# Reading a Helical Interface: A Minibinder Against a PUB Domain-Containing Protein

The target was a PUB domain-containing protein from Agaricales, an order of fungi. The binder was a minibinder of 73 residues. Every structure and every verdict on binding described here was predicted by computation; none was measured.

Target sequence: MSYEGSLPDQGHEEVSSTVSVDAVAAAALLRASQSPAQKSAAQLAAEHDRRQTFRRMIDPGIVRPNSKEQASSSLKTLLRIADNLLREPENPKFQQIKPTNPVIQRELMNPKGAIEYAIEMGFRPEVKDFQPYYTFYPRHMDDLRLGAIILREHVNLETEKAERAARAKANEKANAAAAAEKVKLAFIDDRKTKEMKDEIERQQRLARRNGGHGK

Starting design: SPPSRPVRELEALFAELQKAYTRDGYASDDLHRRFLRKAREILAAAALGNPEDGRQAEKGLRAYRALLRTFNP

The starting design laid two of its helices, the first and the third, against the target. The centre of the contact was target F130, in a loop beside a stretch of strand. From helix 1, binder residues V7, L10, E11 and F14 all touched it, and from helix 3 so did K59 and A63. The side chain of E11 also hydrogen-bonded to the target backbone at D129 and F130, and K59 formed a salt bridge with target D129. Further along helix 1, Q18, K19 and T22 reached target P125, P132, Y133, Y134 and I119. At the far end of helix 3, T70 and F71 met target Q105 and M109.

Each round below changed one or more binder residues in the running best, meaning the best design found up to that point. A variant became the new running best only if it was predicted to bind better.

## 1. K19F

K19 sat on helix 1 with its long, positively charged side chain against target P125. The replacement K19F put a flat, uncharged aromatic ring there.

It was predicted to impair binding severely, so the starting design remained the running best. The variant could not be placed on the target with any confidence, which leaves no new contacts to read. One plausible inference is that the position suited a charged chain better than a greasy ring.

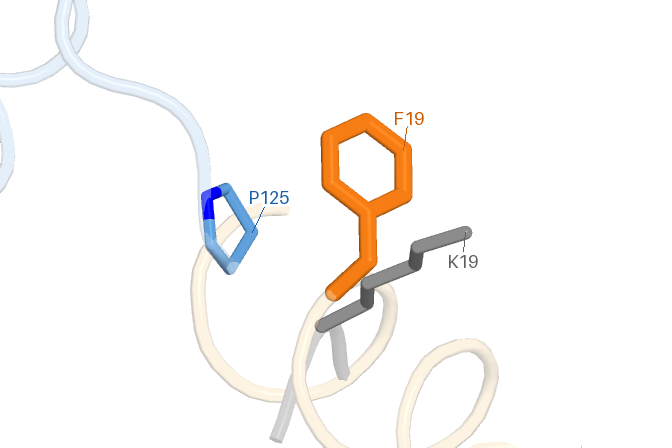
Close-up of K19F beside target P125, with the old side chain in gray, the new one in orange and the target residue in blue. Throughout, dashed lines are the polar contacts of just the one model drawn; only those that persist from model to model count as bonds in the text.

## 2. A63Y

A63, on helix 3, was a small residue resting against target F130. The replacement A63Y kept a side chain able to touch F130 but made it far larger.

Computed binding went down sharply, and the running best did not change. No reliable placement emerged. Size is the likely problem: a tyrosine probably needs more room than an alanine leaves between helix 3 and the target.

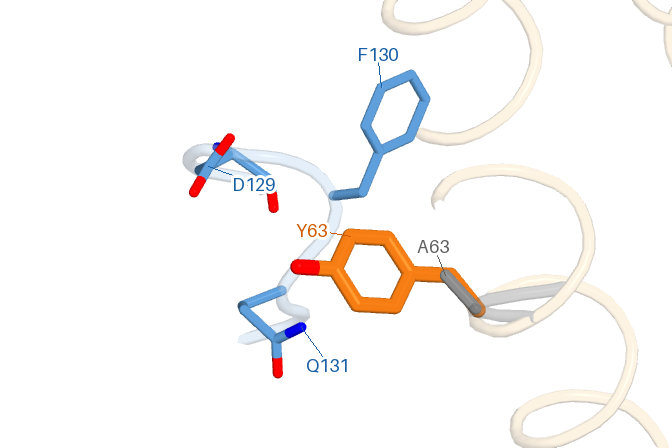
Close-up of A63Y, laid onto the earlier design's pose, with target D129, F130 and Q131.

## 3. P3F, G60A and A63S

This round made three replacements. P3, in a loop, had no lasting contact with the target. G60, on helix 3, only grazed target F130, while its neighbour A63 rested on it.

Together they were predicted to impair binding severely, and the starting design stayed in place. Yet the contacts looked richer on paper. F3 reached target D129 and F130, A60 settled against F130, and S63 added hydrogen bonds to the F130 backbone and to Q131. The one loss was K59's contact with F130. The contacts therefore do not explain the result, and nothing separates the three changes.

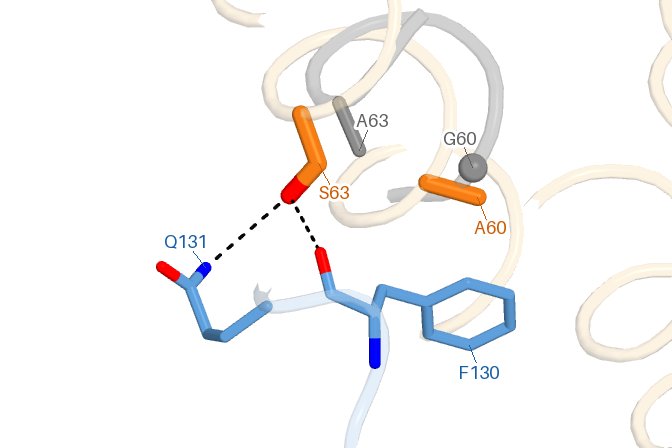
Close-up of G60A and A63S with target F130 and Q131.

## 4. L10I

L10 pressed its hydrophobic side chain against target F130 from helix 1. The replacement L10I kept the same atoms and the same greasy character, but moved the branch closer to the backbone.

Even so, computed binding dropped by a large margin, and the running best stood. The variant had no dependable pose. Since hydrophobicity was essentially preserved, the side chain's shape is the likeliest cause, though no contacts are available to confirm it.

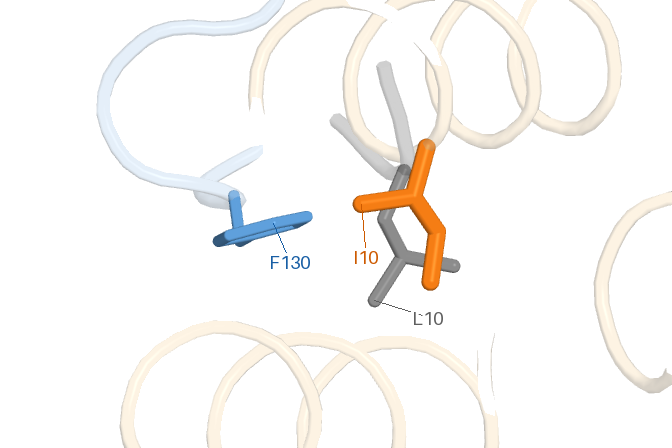
Close-up of L10I with target F130.

## 5. E11D, K19R and Q56R

E11 touched target V127 and F130 and hydrogen-bonded to the backbone of D129 and F130. K19 lay on P125, and Q56, on helix 3, made only marginal contact with D129 and F130. E11D shortened an acid, K19R swapped one positive charge for another, and Q56R introduced a new one.

The combination was predicted to bind far worse, and it was set aside. The model gave no pose to trust. Aspartate keeps glutamate's charge but is shorter, so it may have failed to reach the backbone; with three changes at once, that remains a suspicion.

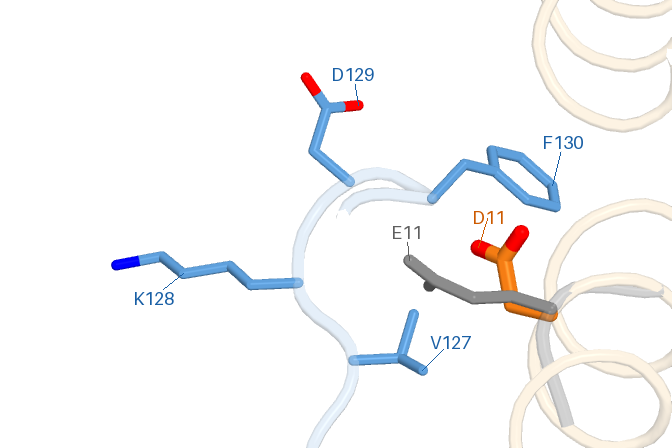
Close-up of E11D, laid onto the earlier design's pose, with target V127, K128, D129 and F130.

## 6. L10N, E11Q and T70A

L10 and E11 were changed again, now to asparagine and glutamine. T70, near the end of helix 3, hydrogen-bonded to target Q105 and lay against M109; T70A removed its hydroxyl.

A severe loss of binding was predicted, and the starting design was kept. The variant's position on the target was too uncertain to interpret. L10N put a polar group where a hydrophobic one had met F130, E11Q removed a negative charge, and T70A removed a hydrogen-bonding group. Any of these could have hurt, and the round cannot say which did.

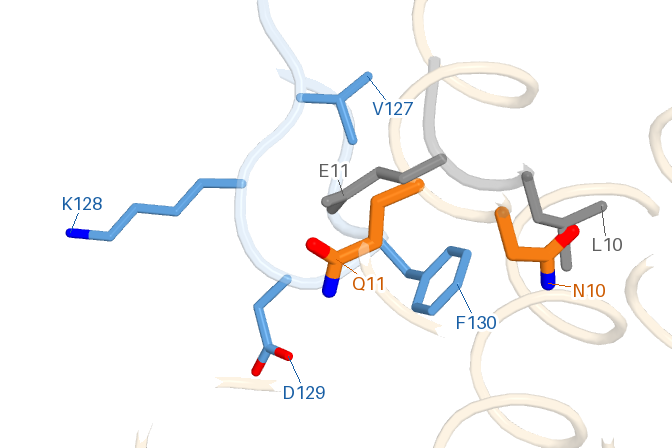
Close-up of L10N and E11Q with target V127, K128, D129 and F130.

## 7. L10T, T22V and G60L

L10 again gave up its contact with F130, this time to threonine. T22, on helix 1, touched target I119 and Y134 and hydrogen-bonded to Y134; valine has a similar size but no hydroxyl. G60L placed a bulky side chain where glycine had only brushed F130.

Computed binding fell steeply, leaving the running best as it was. Again there was no credible pose. The lost hydroxyl, the more polar residue 10 and the added bulk are all reasonable suspects, and none is isolated.

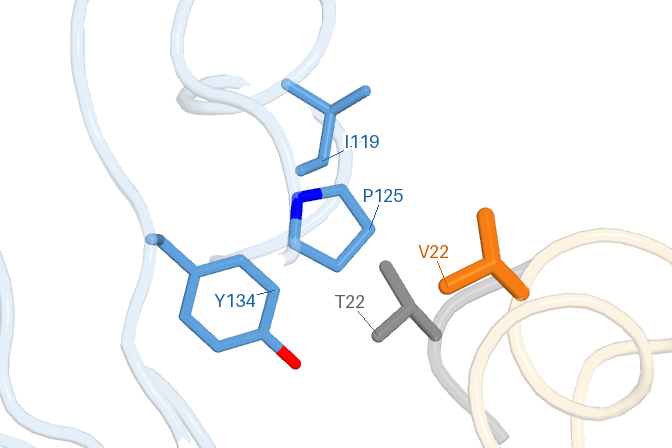
Close-up of T22V, laid onto the earlier design's pose, with target I119, P125 and Y134.

## 8. Q56R

Q56 was at the fringe of the interface, in slight contact with target D129 and F130. The replacement Q56R, one of the three in round 5, was now tried alone.

It was predicted to improve binding, and this variant became the running best. R56 itself still only skimmed F130. Nearby, K59 gained a hydrogen bond to the D129 backbone while losing its contact with F130. A positive charge near the acidic D129 may have helped in a general way, but the direct contacts do little to account for the gain.

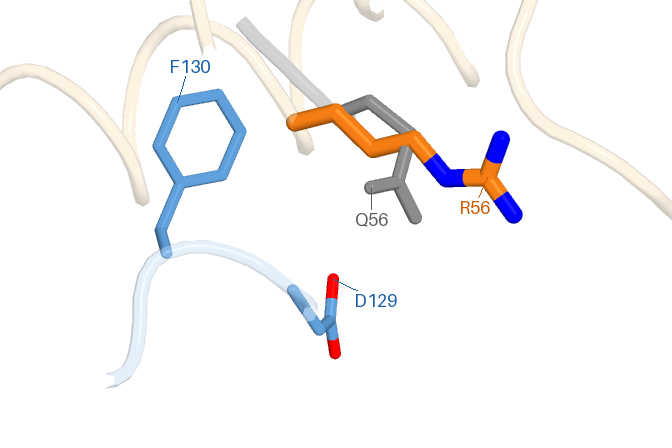
Close-up of Q56R with target D129 and F130.

## 9. E11V, T22Y and K59N

Starting now from the Q56R design, E11V removed an acid that hydrogen-bonded to the target backbone. T22Y replaced a small hydroxyl-bearing residue with a large one, and K59N removed the positive charge paired with target D129.

Binding was predicted to suffer badly, and Q56R remained the running best. No firm pose was found. Losing both charged side chains would be expected to weaken the hold on the D129–F130 stretch, but the effect of each replacement is unknown.

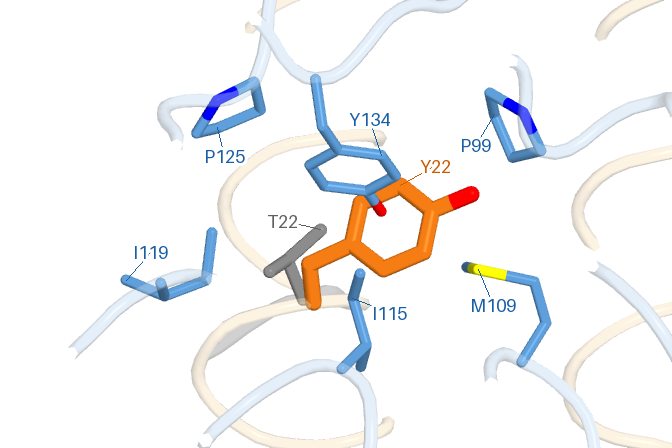
Close-up of T22Y, laid onto the earlier design's pose, with target P99, M109, I115, I119, P125 and Y134.

## 10. T22V, R56K and F71L

T22V returned in new company. R56K kept the positive charge at a position that only skimmed F130, and F71L replaced an aromatic ring on target M109 with a smaller hydrophobic chain.

The computed result was again much worse, so the running best was retained. The pose was not reliable enough to show new contacts. T22V had now appeared in two failed combinations, which points toward a need for the hydroxyl without proving it.

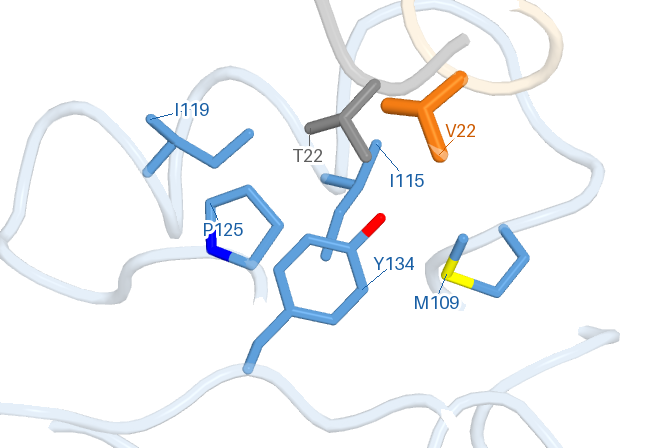
Close-up of T22V with target M109, I115, I119, P125 and Y134.

## 11. Q18F, K19R and T70I

Q18 touched target P125 and P132 and hydrogen-bonded to the Y133 backbone. K19 lay on P125, and T70 bonded to Q105 while resting on M109. The replacements were an aromatic, a different positive charge and a larger hydrophobic residue.

Computed binding went up, and the triple variant became the running best. F18 spread over P99, P125, E126, V127, P132, Y133 and Y134. R19 kept its place on P125, and I70 touched P99, T100, Q105 and M109. The extra K59 hydrogen bond from round 8 disappeared. Broader hydrophobic contact probably outweighed the lost polar ones, though the three changes share the credit.

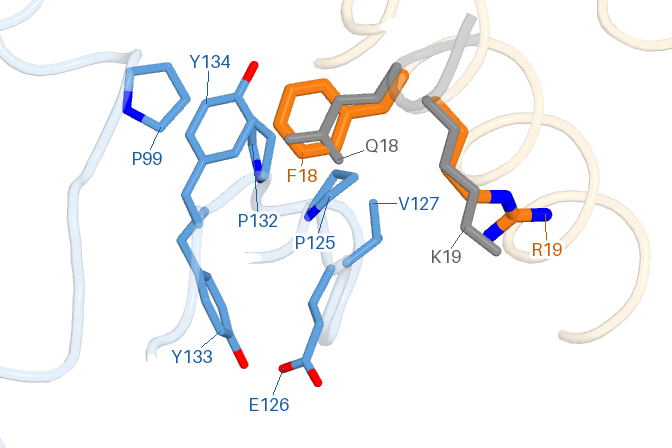
Close-up of Q18F and K19R with target P99, P125, E126, V127, P132, Y133 and Y134.

## 12. T22I

In this running best, T22 rested on target P125 and Y134 and kept its hydrogen bond to Y134. T22I, made alone, exchanged the hydroxyl for more hydrophobic bulk.

It was predicted to impair binding, plainly but less drastically than the earlier failures, and was not carried forward. I22 still touched P125 and Y134, but the hydrogen bond was gone. F18 also lost P99 and Y133, and R19 lost P125. The missing hydroxyl is the simplest explanation.

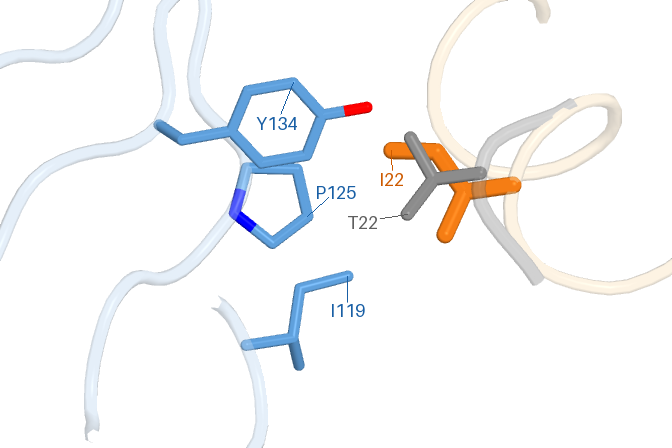
Close-up of T22I with target I119, P125 and Y134.

## 13. V7W, F14M and R56I

V7 rested on F130, F14 on V127 and F130, and R56 barely reached F130. The replacements enlarged the first, made the second flexible and non-aromatic, and stripped the charge from the third.

Predicted binding was essentially unchanged, so the running best was not replaced. W7 added contact with D129, M14 kept both of its partners, and I56 stayed marginal. E11 also gained K128, and L67 gained P132. Hydrophobic contact at positions 7 and 14 survived, which may be why little changed; opposing effects could also have cancelled.

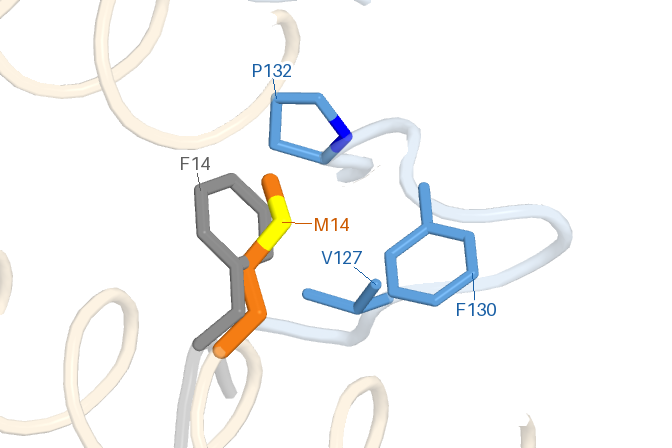
Close-up of F14M with target V127, F130 and P132.

## 14. G60S

G60 only grazed target F130. G60S added a small polar side chain.

Computed binding held level, and the running best stayed. S60 now rested against F130, but this modest contact evidently added little.

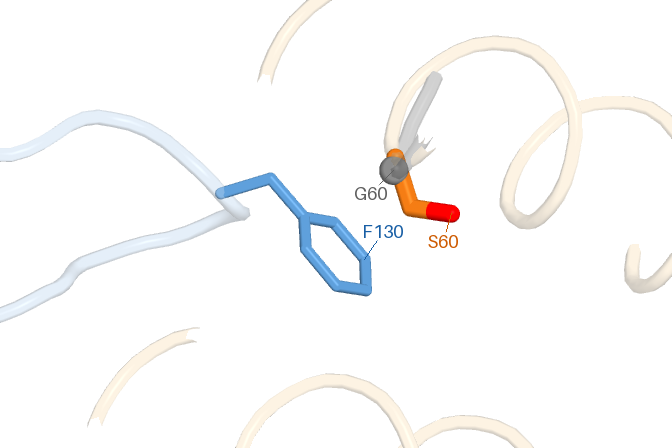
Close-up of G60S with target F130.

## 15. P73F

P73, the last residue, lay in a loop and made slight contact with target N110. P73F offered a large aromatic ring instead.

The prediction showed no meaningful difference, and the running best was kept. F73 found no lasting partner on the target, consistent with a chain end that contributes little.

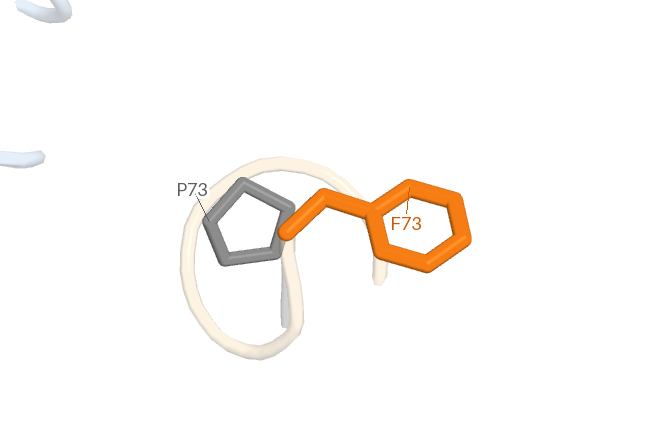
Close-up of P73F, with the old binder laid onto the new pose and no target residue close enough to be drawn.

## The final design

The overall best was the round 11 design, carrying Q56R, Q18F, K19R and T70I. It was predicted to bind far better than the starting design, with a confidently modelled interface.

Final design: SPPSRPVRELEALFAELFRAYTRDGYASDDLHRRFLRKAREILAAAALGNPEDGRRAEKGLRAYRALLRIFNP

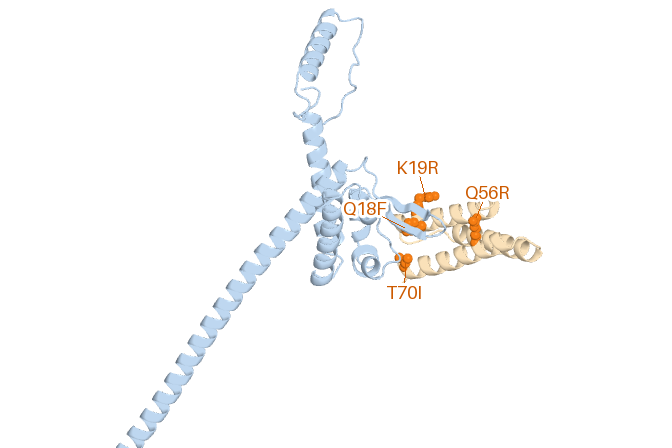
The whole final complex, with the target in pale blue, the binder in pale orange and the side chains that differ from the start as orange spheres.

## What this target wants from a binder

The predictions favor a hydrophobic cluster around target F130. Leucine is the safest choice at position 10, where even isoleucine alone failed, while positions 7 and 14 appear to tolerate other hydrophobic residues. Position 63 should stay small: tyrosine alone failed there, and serine failed in company.

Beside that cluster, the predictions favor keeping glutamate at 11 and lysine at 59, which engage the D129–F130 stretch. Every change to either failed, but always in combination, so the case is suggestive. At 56, arginine helped when tested alone, though isoleucine later cost nothing visible within a group.

Along the P125–Y134 strands, the favored pattern is a broad aromatic at 18, a positive charge at 19 and threonine at 22. The threonine has the clearest support, since T22I alone weakened predicted binding and lost the hydrogen bond to Y134. At 70, a hydrophobic residue facing M109 looks useful, but its benefit was never separated from those at 18 and 19.

The things to avoid are bulk at 63, an aromatic at 19 and loss of the hydroxyl at 22. Positions 60 and 73 offer little: single changes there left the prediction level. Contacts alone are also an imperfect guide, as round 3 gained several and still fared far worse.